The target is a HicB-like antitoxin domain-containing protein from Salinibacter: MSETFDEQYPNVAWWCQGQGWIELGRDEVSTSVTCVLDIEGLLWEGDDRYETVDEALSEADEFIEQWRVEHGYAPE

The starting binder is an antibody Fv: VH: QVQLVQSGAEVKKPGASVKVSCKAFGYTSTPYYIHWVRQAPGQGLEWVGWIYYYDGNTNYAQKFQGRVTMTRDTSISTAYMELSRLRSDDTAVYYCARRNEENPQYIIWGQGTMVTVSS VL: DIQMTQSPSSVSASVGDRVTIACRASESISSNVNWYQQRPGKAPQLLIYAASNLVSGVPSRFSGSGSGTDFTLTINSLQPEDFATYYCQQIGSFPRTFGGGTKLEIK

The predicted pose of the binder on its target:
Amino acid sequence: MSETFDEQYPNVAWWCQGQGWIELGRDEVSTSVTCVLDIEGLLWEGDDRYETVDEALSEADEFIEQWRVEHGYAPE
Amino acid sequence: QVQLVQSGAEVKKPGASVKVSCKAFGYTSTPYYIHWVRQAPGQGLEWVGWIYYYDGNTNYAQKFQGRVTMTRDTSISTAYMELSRLRSDDTAVYYCARRNEENPQYIIWGQGTMVTVSS
Amino acid sequence: DIQMTQSPSSVSASVGDRVTIACRASESISSNVNWYQQRPGKAPQLLIYAASNLVSGVPSRFSGSGSGTDFTLTINSLQPEDFATYYCQQIGSFPRTFGGGTKLEIK
């Protein structure tokens, strides 16, 4: 059975449930990539281009994981 | 009941510096980002910059780069904004603001600090 | 820097009127706009985040719409407490930038 989105990207799922949102954009000519935002706006922007959506989401998940550790919301 | 309390009004001469403080009350953990926003009398809002309270990293609007310094003292839950080489057009109310950690749809604002720059 | 052009700069209206305030970004910011209300002598208060999401406790007569570069705040059936100044803010990039404000006055 393949993993659900929440199992594969648990920190993104946690973020989107009450903290904020993400913005995911990719095309051949765009420099836009993954952004993590809340009501104060853009907090983090990932690298310029990813080969896959999974790479983009993984980087955002890692950023949010670190953010959770720093702010006392670690998953355990 | 979470509050941001800022230091009192200041009157300064051109060329001086001012340091405004913003103290957090009612928090159980370290604040997140502290934004600084100013408003000249009768004018609109202008974003000055922010400080990431955890590590002290800052992002300043280009207009203020080189004249503004934002710092924090985590031991007393206080953030600071210092603006140097003051000019008359720096006369404004300066606000600090942050996201409410308990109600993350809300932004908490300090009461504002009036800085008047006159000769 | 992304410029936010807000219009009108002021509007005179009566209780019960419908008012629409516009904000245009100099480049696409997706839906990354906040709207604030500021009463005289007070700090701003967030009304709407990410173009269309109403902050809990804000009356439903307030609504926001738009994406890309063109955004609006609409107030249906104005109440006496709505006479204030309103600001848009782009939140999709650094530095954050505000629109010039729209002062809403009683007619």
């Amino acid at each position: 059975m393949s993993e659900t989105f929440d199992e594969q990207y648990p920190n993104v799922a946690w973020w989107c449930q009450g903290q904020g949102w993400i913005e995911l954009g990719r095309d051949e000519v765009s420099t836009s990539v993954t952004c993590v935002l809340d009501i104060e706006g853009l907090l983090w922007e990932g690298d310029d281009r990813y080969e896959t959506v999974d790479e983009a989401l993984s980087e955002a998940d890692e950023f949010i994981e670190q953010w959770r550790v720093e702010h006392g919301y670690a998953p355990e | 009941q979470v509050q941001l309390v800022q230091s009192g009004a200041e009157v300064k001469k051109p060329g001086a510096s001012v340091k405004v403080s913003c103290k957090a009350f009612g928090y159980t953990s370290t604040p997140y980002y502290i934004h600084w926003v100013r408003q000249a009398p009768g004018q609109g809002l202008e974003w000055v910059g922010w400080i990431y309270y955890y590590d002290g990293n800052t992002n300043y609007a280009q207009k203020f780069q080189g004249r503004v310094t934002m710092t924090r003292d985590t031991s007393i839950s206080t953030a600071y904004m210092e603006l140097s080489r003051l000019r008359s057009d720096d006369t404004a109310v300066y606000y600090c603001a942050r996201r409410n950690e308990e109600n993350p749809q809300y932004i908490i604002w300090g009461q504002g600090t009036m800085v008047t720059v006159s000769s | 820097d992304i410029q936010m052009t807000q219009s009108p700069s002021s509007v005179s209206a009566s209780v019960g009127d419908r008012v629409t305030i516009a904000c245009r970004a100099s480049e696409s910011i997706s839906s990354n706009v906040n709207w604030y209300q500021q009463r005289p002598g007070k700090a701003p208060q967030l009304l709407i985040y990410a173009a269309s999401n109403l902050v809990s406790g804000v009356p439903s007569r307030f609504s926001g719409s738009g994406s890309g570069t063109d955004f609006t705040l609409t107030i249906n059936s104005l109440q006496p407490e709505d006479f204030a100044t309103y600001y848009c803010q782009q939140i999709g990039s650094f530095p954050r930038t505000f629109g010039g404000g729209t002062k809403l006055e009683i007619k």

The site centres on a target loop, Asp38 to Leu42, held between VH and VL. On one side, VL meets target strand residues Trp21 and Glu23; on the other, VH tyrosines reach a target helix bearing Trp67, Glu70 and His71. Numbering is sequential along each chain.

Every complex here is modelled, so structures and binding outcomes alike are predictions, not measurements. Each variant is built on and compared with the current lead, initially the starting design.

## VH 34 and 105

True or false: changing VH isoleucine 34 to methionine and glutamine 105 to phenylalanine alters binding very little.

Result: False; predicted binding improves, and both substitutions carry forward. VH Gln105 only grazes target Ile39, whereas Phe105 lies against Gly18, Gln19 and Ile39. Position 34 makes no steady contact either way, so the broad aromatic ring is the likelier cause, though it is not tested alone.

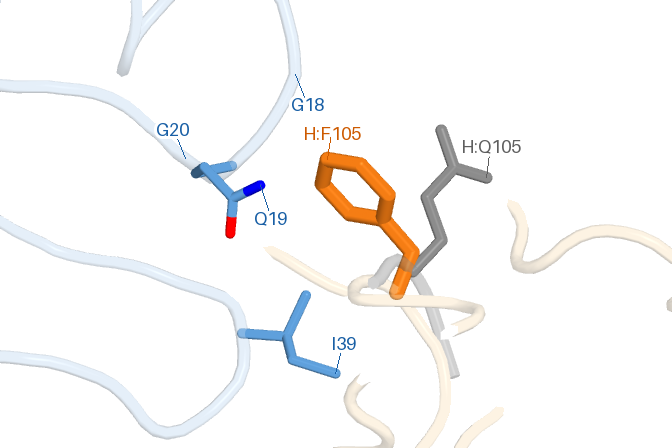
VH glutamine 105 (gray) to phenylalanine (orange), with target Gly18, Gln19, Gly20 and Ile39 (blue). These views use one predicted model apiece and draw its polar contacts as dashes; some don't hold up in repeat predictions, and the text doesn't count them.

## VH 32 and 54

Does changing VH tyrosine 32 to asparagine and tyrosine 54 to arginine weaken the interaction?

Result: Yes, the modelled interaction weakens. VH Asn32 meets target Trp67 and hydrogen-bonds to His71, which Tyr32 only brushes. VH Arg54 keeps the contact with target Glu70 and adds a hydrogen bond to its backbone. However, VH Tyr33, VH Tyr52 and VL Phe94 lose their packing against target Glu40, Glu70 and Leu42 respectively, which may outweigh the gains.

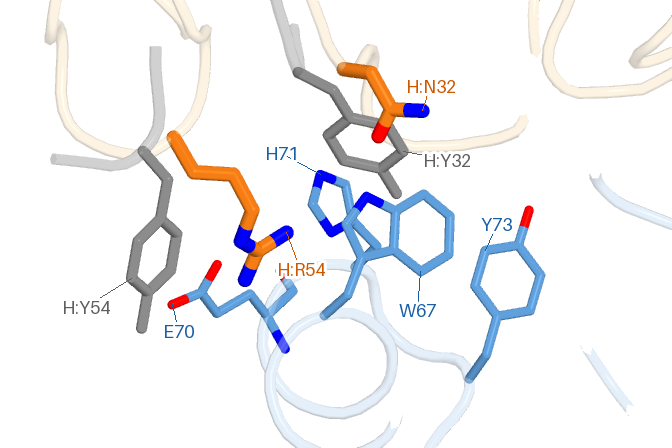
VH tyrosine 32 to asparagine and tyrosine 54 to arginine, with target Trp67, Glu70 and His71.

## VH 104 and VL 92

After changing VH proline 104 to arginine and VL glycine 92 to glutamine, does the binder attach better?

Result: No, it is predicted to attach far less well. VH Pro104 skims target Gly18, Gln19 and Ile39, and VL Gly92 skims Leu42. The variant cannot be placed reliably, so its contacts are unknown. Proline and glycine often shape loops, and either may do so here.

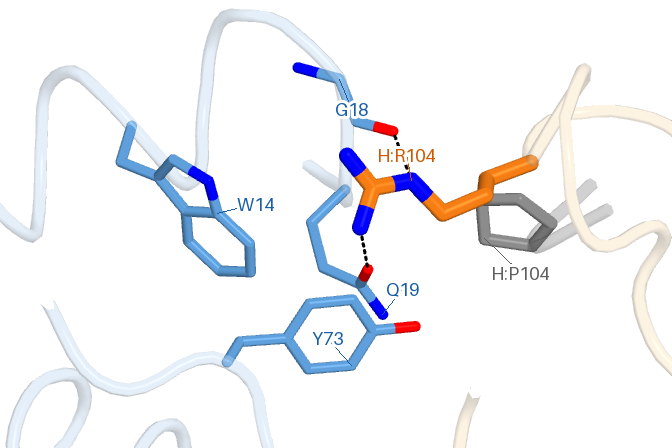
VH proline 104 to arginine, with target Trp14, Gly18, Gln19 and Tyr73.

## VL 30 and 50

Is binding preserved on changing VL serine 30 to tyrosine and alanine 50 to isoleucine?

Result: No, predicted binding is greatly reduced. In the current lead, VL Ser30 hydrogen-bonds to target Glu23 and VL Ala50 rests against target Trp21. Larger side chains may crowd these spots, but no trustworthy complex emerges to confirm it.

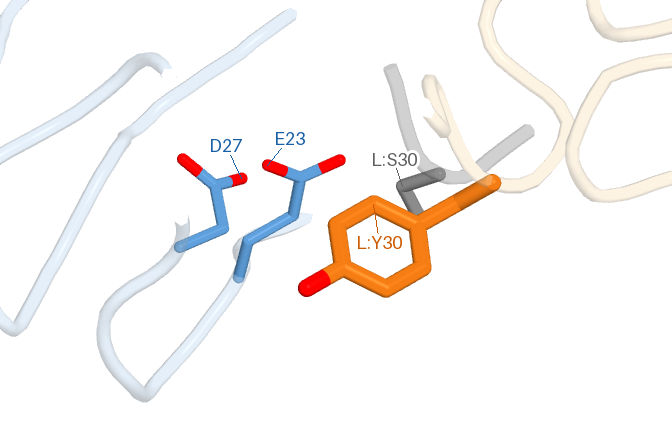
VL serine 30 to tyrosine, with target Glu23 and Asp27.

## VH 53, 105 and 106

Should we expect a boost from changing VH tyrosine 53 to proline, phenylalanine 105 to leucine and tyrosine 106 to lysine?

Result: No, expect a steep decline. VH Leu105 only grazes target Gly18 and Ile39, giving up the ring's packing. Position 53 still lacks steady contact, and 106 still brushes Ile39. The lost ring is a plausible cause, although proline or lysine could also disturb the binder's loops.

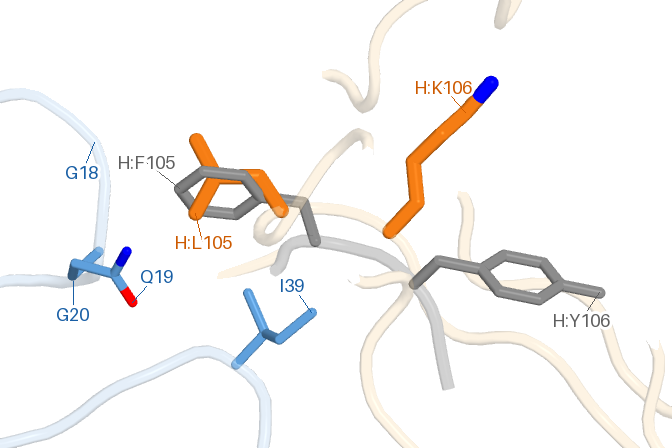
VH phenylalanine 105 to leucine and tyrosine 106 to lysine, with target Gly18, Gln19 and Ile39.

## VH 50 and 104

True or false: changing VH tryptophan 50 to leucine and proline 104 to histidine makes little difference.

Result: False; computed binding deteriorates sharply, and the binder's placement becomes uncertain. VH Trp50 covers target Leu43 in the current lead, and a smaller leucine may not reach it. This is also another large decline involving the lightly touching VH Pro104, consistent with a structural role.

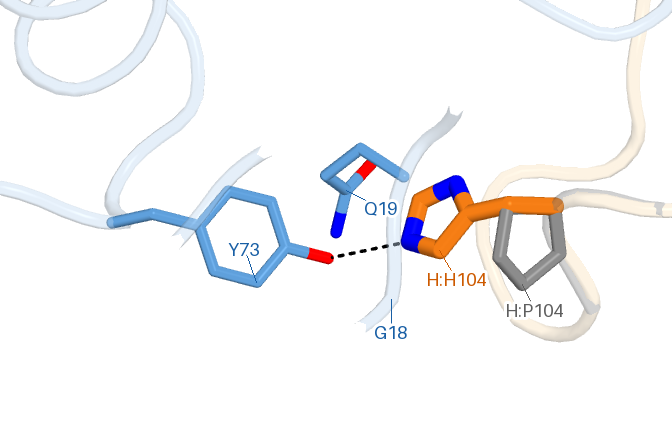
VH proline 104 to histidine, with target Gly18, Gln19 and Tyr73.

## VL 32 and 50

Does changing VL asparagine 32 to lysine and alanine 50 to phenylalanine weaken the interaction?

Result: Yes, it is predicted to weaken greatly. VL Asn32 hydrogen-bonds to target Trp21 and Glu23, while VL Ala50 sits against that same tryptophan. Lysine might seem suited to a glutamate, but its length, or phenylalanine's bulk, may not fit. No dependable structure settles which.

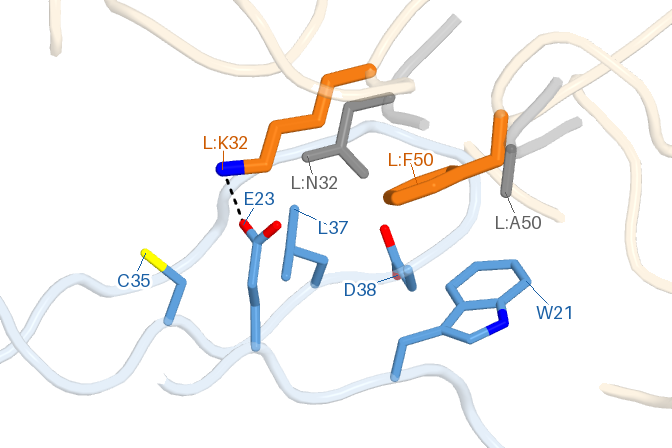
VL asparagine 32 to lysine and alanine 50 to phenylalanine, with target Trp21, Glu23 and Leu37.

## VH 32 and 106, VL 94

Can you say whether the binder attaches better after changing VH tyrosine 32 to methionine, VH tyrosine 106 to phenylalanine and VL phenylalanine 94 to proline?

Result: It attaches less well in the prediction. VH Met32 gains packing against target Trp67 and His71, and position 106 stays marginal. But VL Pro94 gives up target Leu42, VH Trp50 leaves Leu43, and VH Tyr33 and Tyr52 lose packing too. Uncovering those hydrophobic leucines may cost more than the helix contact returns.

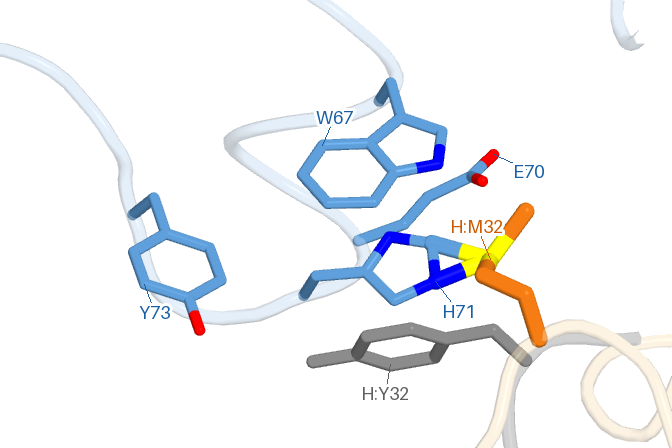
VH tyrosine 32 to methionine, with target Trp67, Glu70, His71 and Tyr73.

## VH 32 and VL 49

Is binding preserved on changing VH tyrosine 32 to threonine and VL tyrosine 49 to tryptophan?

Result: Yes, predicted binding is essentially preserved, and the current lead stays. VH Thr32 brushes target His71 as tyrosine does. VL Trp49 keeps an aromatic face against target Trp21 and Ile39, which may explain the tolerance, although VL Leu46 slips off Ile39.

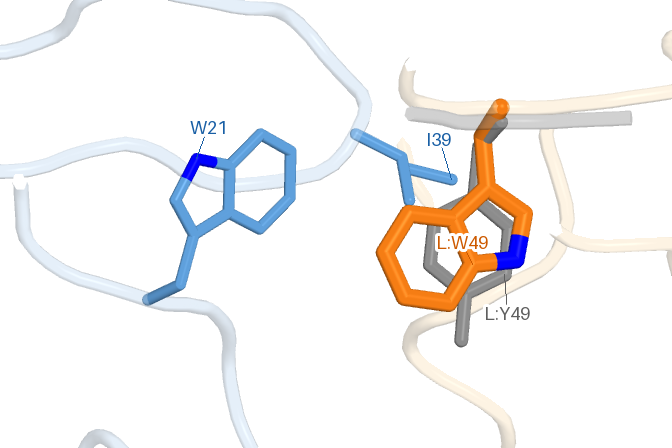
VL tyrosine 49 to tryptophan, with target Trp21 and Ile39.

## VH 99, VL 32 and 91

Should we expect a boost from changing VH arginine 99 to asparagine, VL asparagine 32 to lysine and VL isoleucine 91 to serine?

Result: No, expect a large decline. Neutral asparagine cannot replace VH Arg99's salt bridge to target Asp38, and serine lacks the bulk that VL Ile91 sets against target Trp21 and Gly41. VL Asn32's hydrogen bonds are also at risk. With no reliable model of this complex, any of these could be responsible.

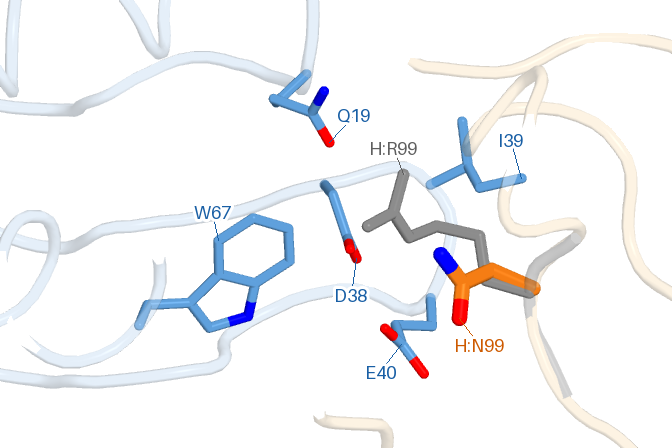
VH arginine 99 to asparagine, overlaid on the earlier design's pose, with target Gln19, Asp38, Ile39 and Trp67.

## VH 53 and 99, VL 95

True or false: changing VH tyrosine 53 to threonine, VH arginine 99 to lysine and VL proline 95 to threonine hardly affects binding.

Result: False; modelled binding improves, and this variant becomes the current lead. VH Lys99 keeps the salt bridge to target Asp38, trading Gln19 and Trp67 for packing and a backbone hydrogen bond with Glu40. Neither threonine, like the residues replaced, contacts the target steadily. Contacts with target Glu40 and Leu43 shift from VH Tyr33, His35 and Trp50 toward VL Ile91 and Phe94. No single substitution can take the credit.

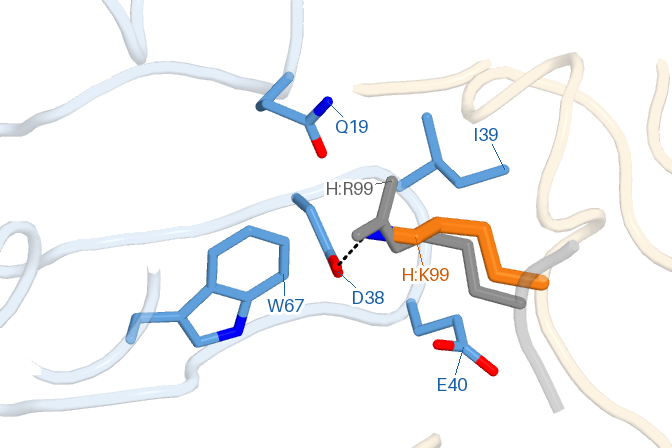
VH arginine 99 to lysine, with target Gln19, Asp38, Glu40 and Trp67.

## VH 32 and VL 49 again

Does changing VH tyrosine 32 to glutamine and VL tyrosine 49 to leucine weaken the interaction?

Result: Yes, the predicted interaction is far weaker. VH Gln32 still grazes target His71, and VL Leu49 still meets Trp21 and Ile39, so the local contacts explain little. Elsewhere, VH Pro104 and Phe105 lose packing with target Gln19, and VH Pro31 with His71. Since tryptophan is tolerated, VL 49 may prefer a ring.

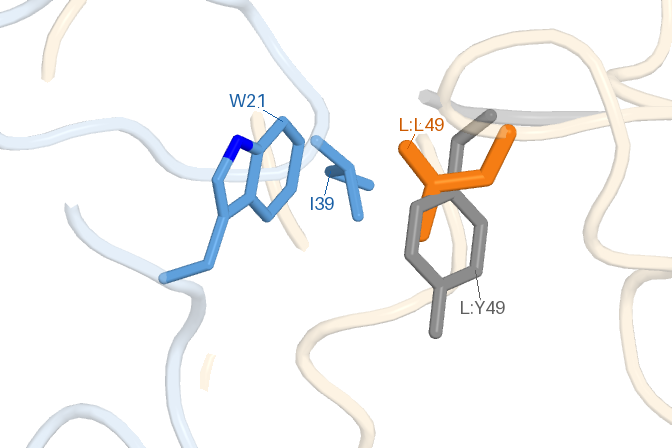
VL tyrosine 49 to leucine, with target Trp21 and Ile39.

## VH 99, VL 31 and 91

Does the binder attach better after changing VH lysine 99 to arginine, VL serine 31 to arginine and VL isoleucine 91 to valine?

Result: No, it is predicted to attach about as before, and nothing carries forward. VH Arg99 regains its hydrogen bond to target Gln19, while VL 31 stays at the fringe of Glu23. The shorter VL Val91 keeps its backbone bond to target Leu42 but loses Trp21. Gains and losses may cancel.

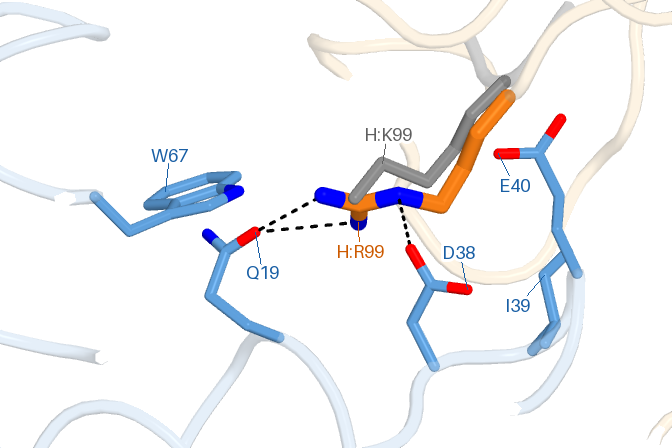
VH lysine 99 to arginine, with target Gln19, Asp38, Ile39 and Glu40.

## VL 50 and 93

Is binding preserved on changing VL alanine 50 to valine and serine 93 to leucine?

Result: No, computed binding is reduced. VL 93 only skims target Leu42 either way. VL Val50 still touches target Trp21, but VL Ile91 no longer does. Crowding beside this tryptophan would also fit the isoleucine and phenylalanine variants at VL 50, though each includes another substitution.

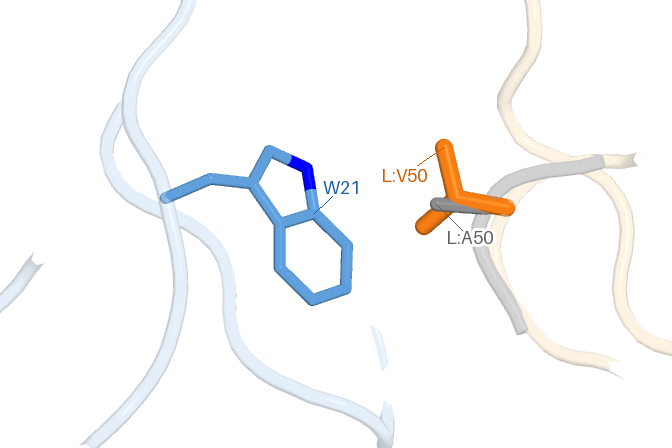
VL alanine 50 to valine, with target Trp21.

## VH 34 and 99

Should we expect a boost from changing VH methionine 34 to serine and lysine 99 to arginine?

Result: Yes, a boost is predicted, and both substitutions are kept. VH Arg99 adds the hydrogen bond to target Gln19 while retaining Asp38, Ile39 and Glu40. VH Phe105 gains target Gly20 and VH Ile107 gains Glu40, though VH Tyr52 loses packing with His71. The previous return to arginine, with different partners, brings no net gain, so VH Ser34 may help indirectly despite, like methionine, making no steady contact.

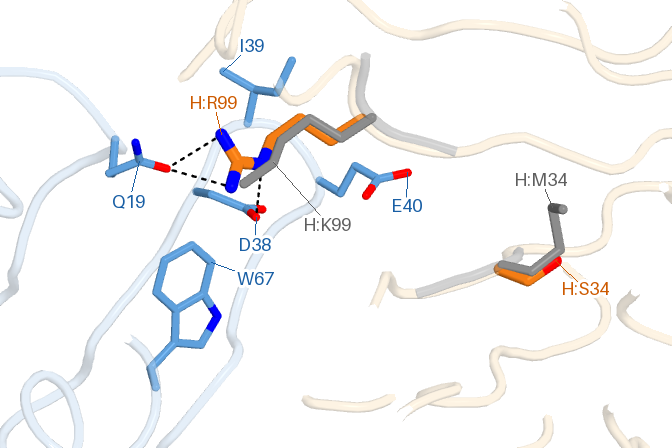
VH lysine 99 to arginine and methionine 34 to serine, with target Gln19, Asp38, Ile39 and Glu40.

## What the target wants

The best design, predicted to bind far better than the start, differs from it by VH Ser34, Thr53 and Phe105 and VL Thr95: VH: QVQLVQSGAEVKKPGASVKVSCKAFGYTSTPYYSHWVRQAPGQGLEWVGWIYTYDGNTNYAQKFQGRVTMTRDTSISTAYMELSRLRSDDTAVYYCARRNEENPFYIIWGQGTMVTVSS VL: DIQMTQSPSSVSASVGDRVTIACRASESISSNVNWYQQRPGKAPQLLIYAASNLVSGVPSRFSGSGSGTDFTLTINSLQPEDFATYYCQQIGSFTRTFGGGTKLEIK

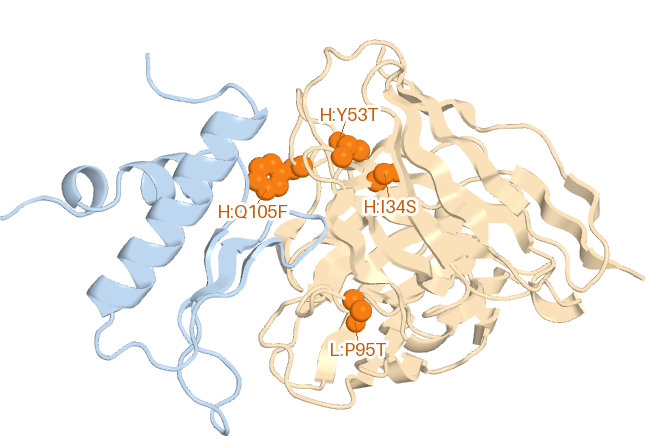
The final complex, with the target pale blue, the binder pale orange and side chains differing from the start as orange spheres.

The predictions favor a firm hold on the target's central loop: a positive side chain at VH 99 facing Asp38, an aromatic ring at VH 105 spanning Ile39 and Gly18 to Gly20, and hydrophobic residues at VL 91 and 94 beside Gly41 to Leu43. VL Asn34 and Arg96 hydrogen-bond to the loop's backbone, and VH Tyr52 to the helix, though these are never varied.

Around target Trp21 and Glu23, they favor an aromatic residue at VL 49, alanine at VL 50 and short hydrogen-bonding side chains at VL 30 and 32. They disfavor enlarging VL 50, replacing VH Pro104, or gaining helix contact at VH 32 while losing packing on the loop. Because every variant combines substitutions, these preferences remain inferences.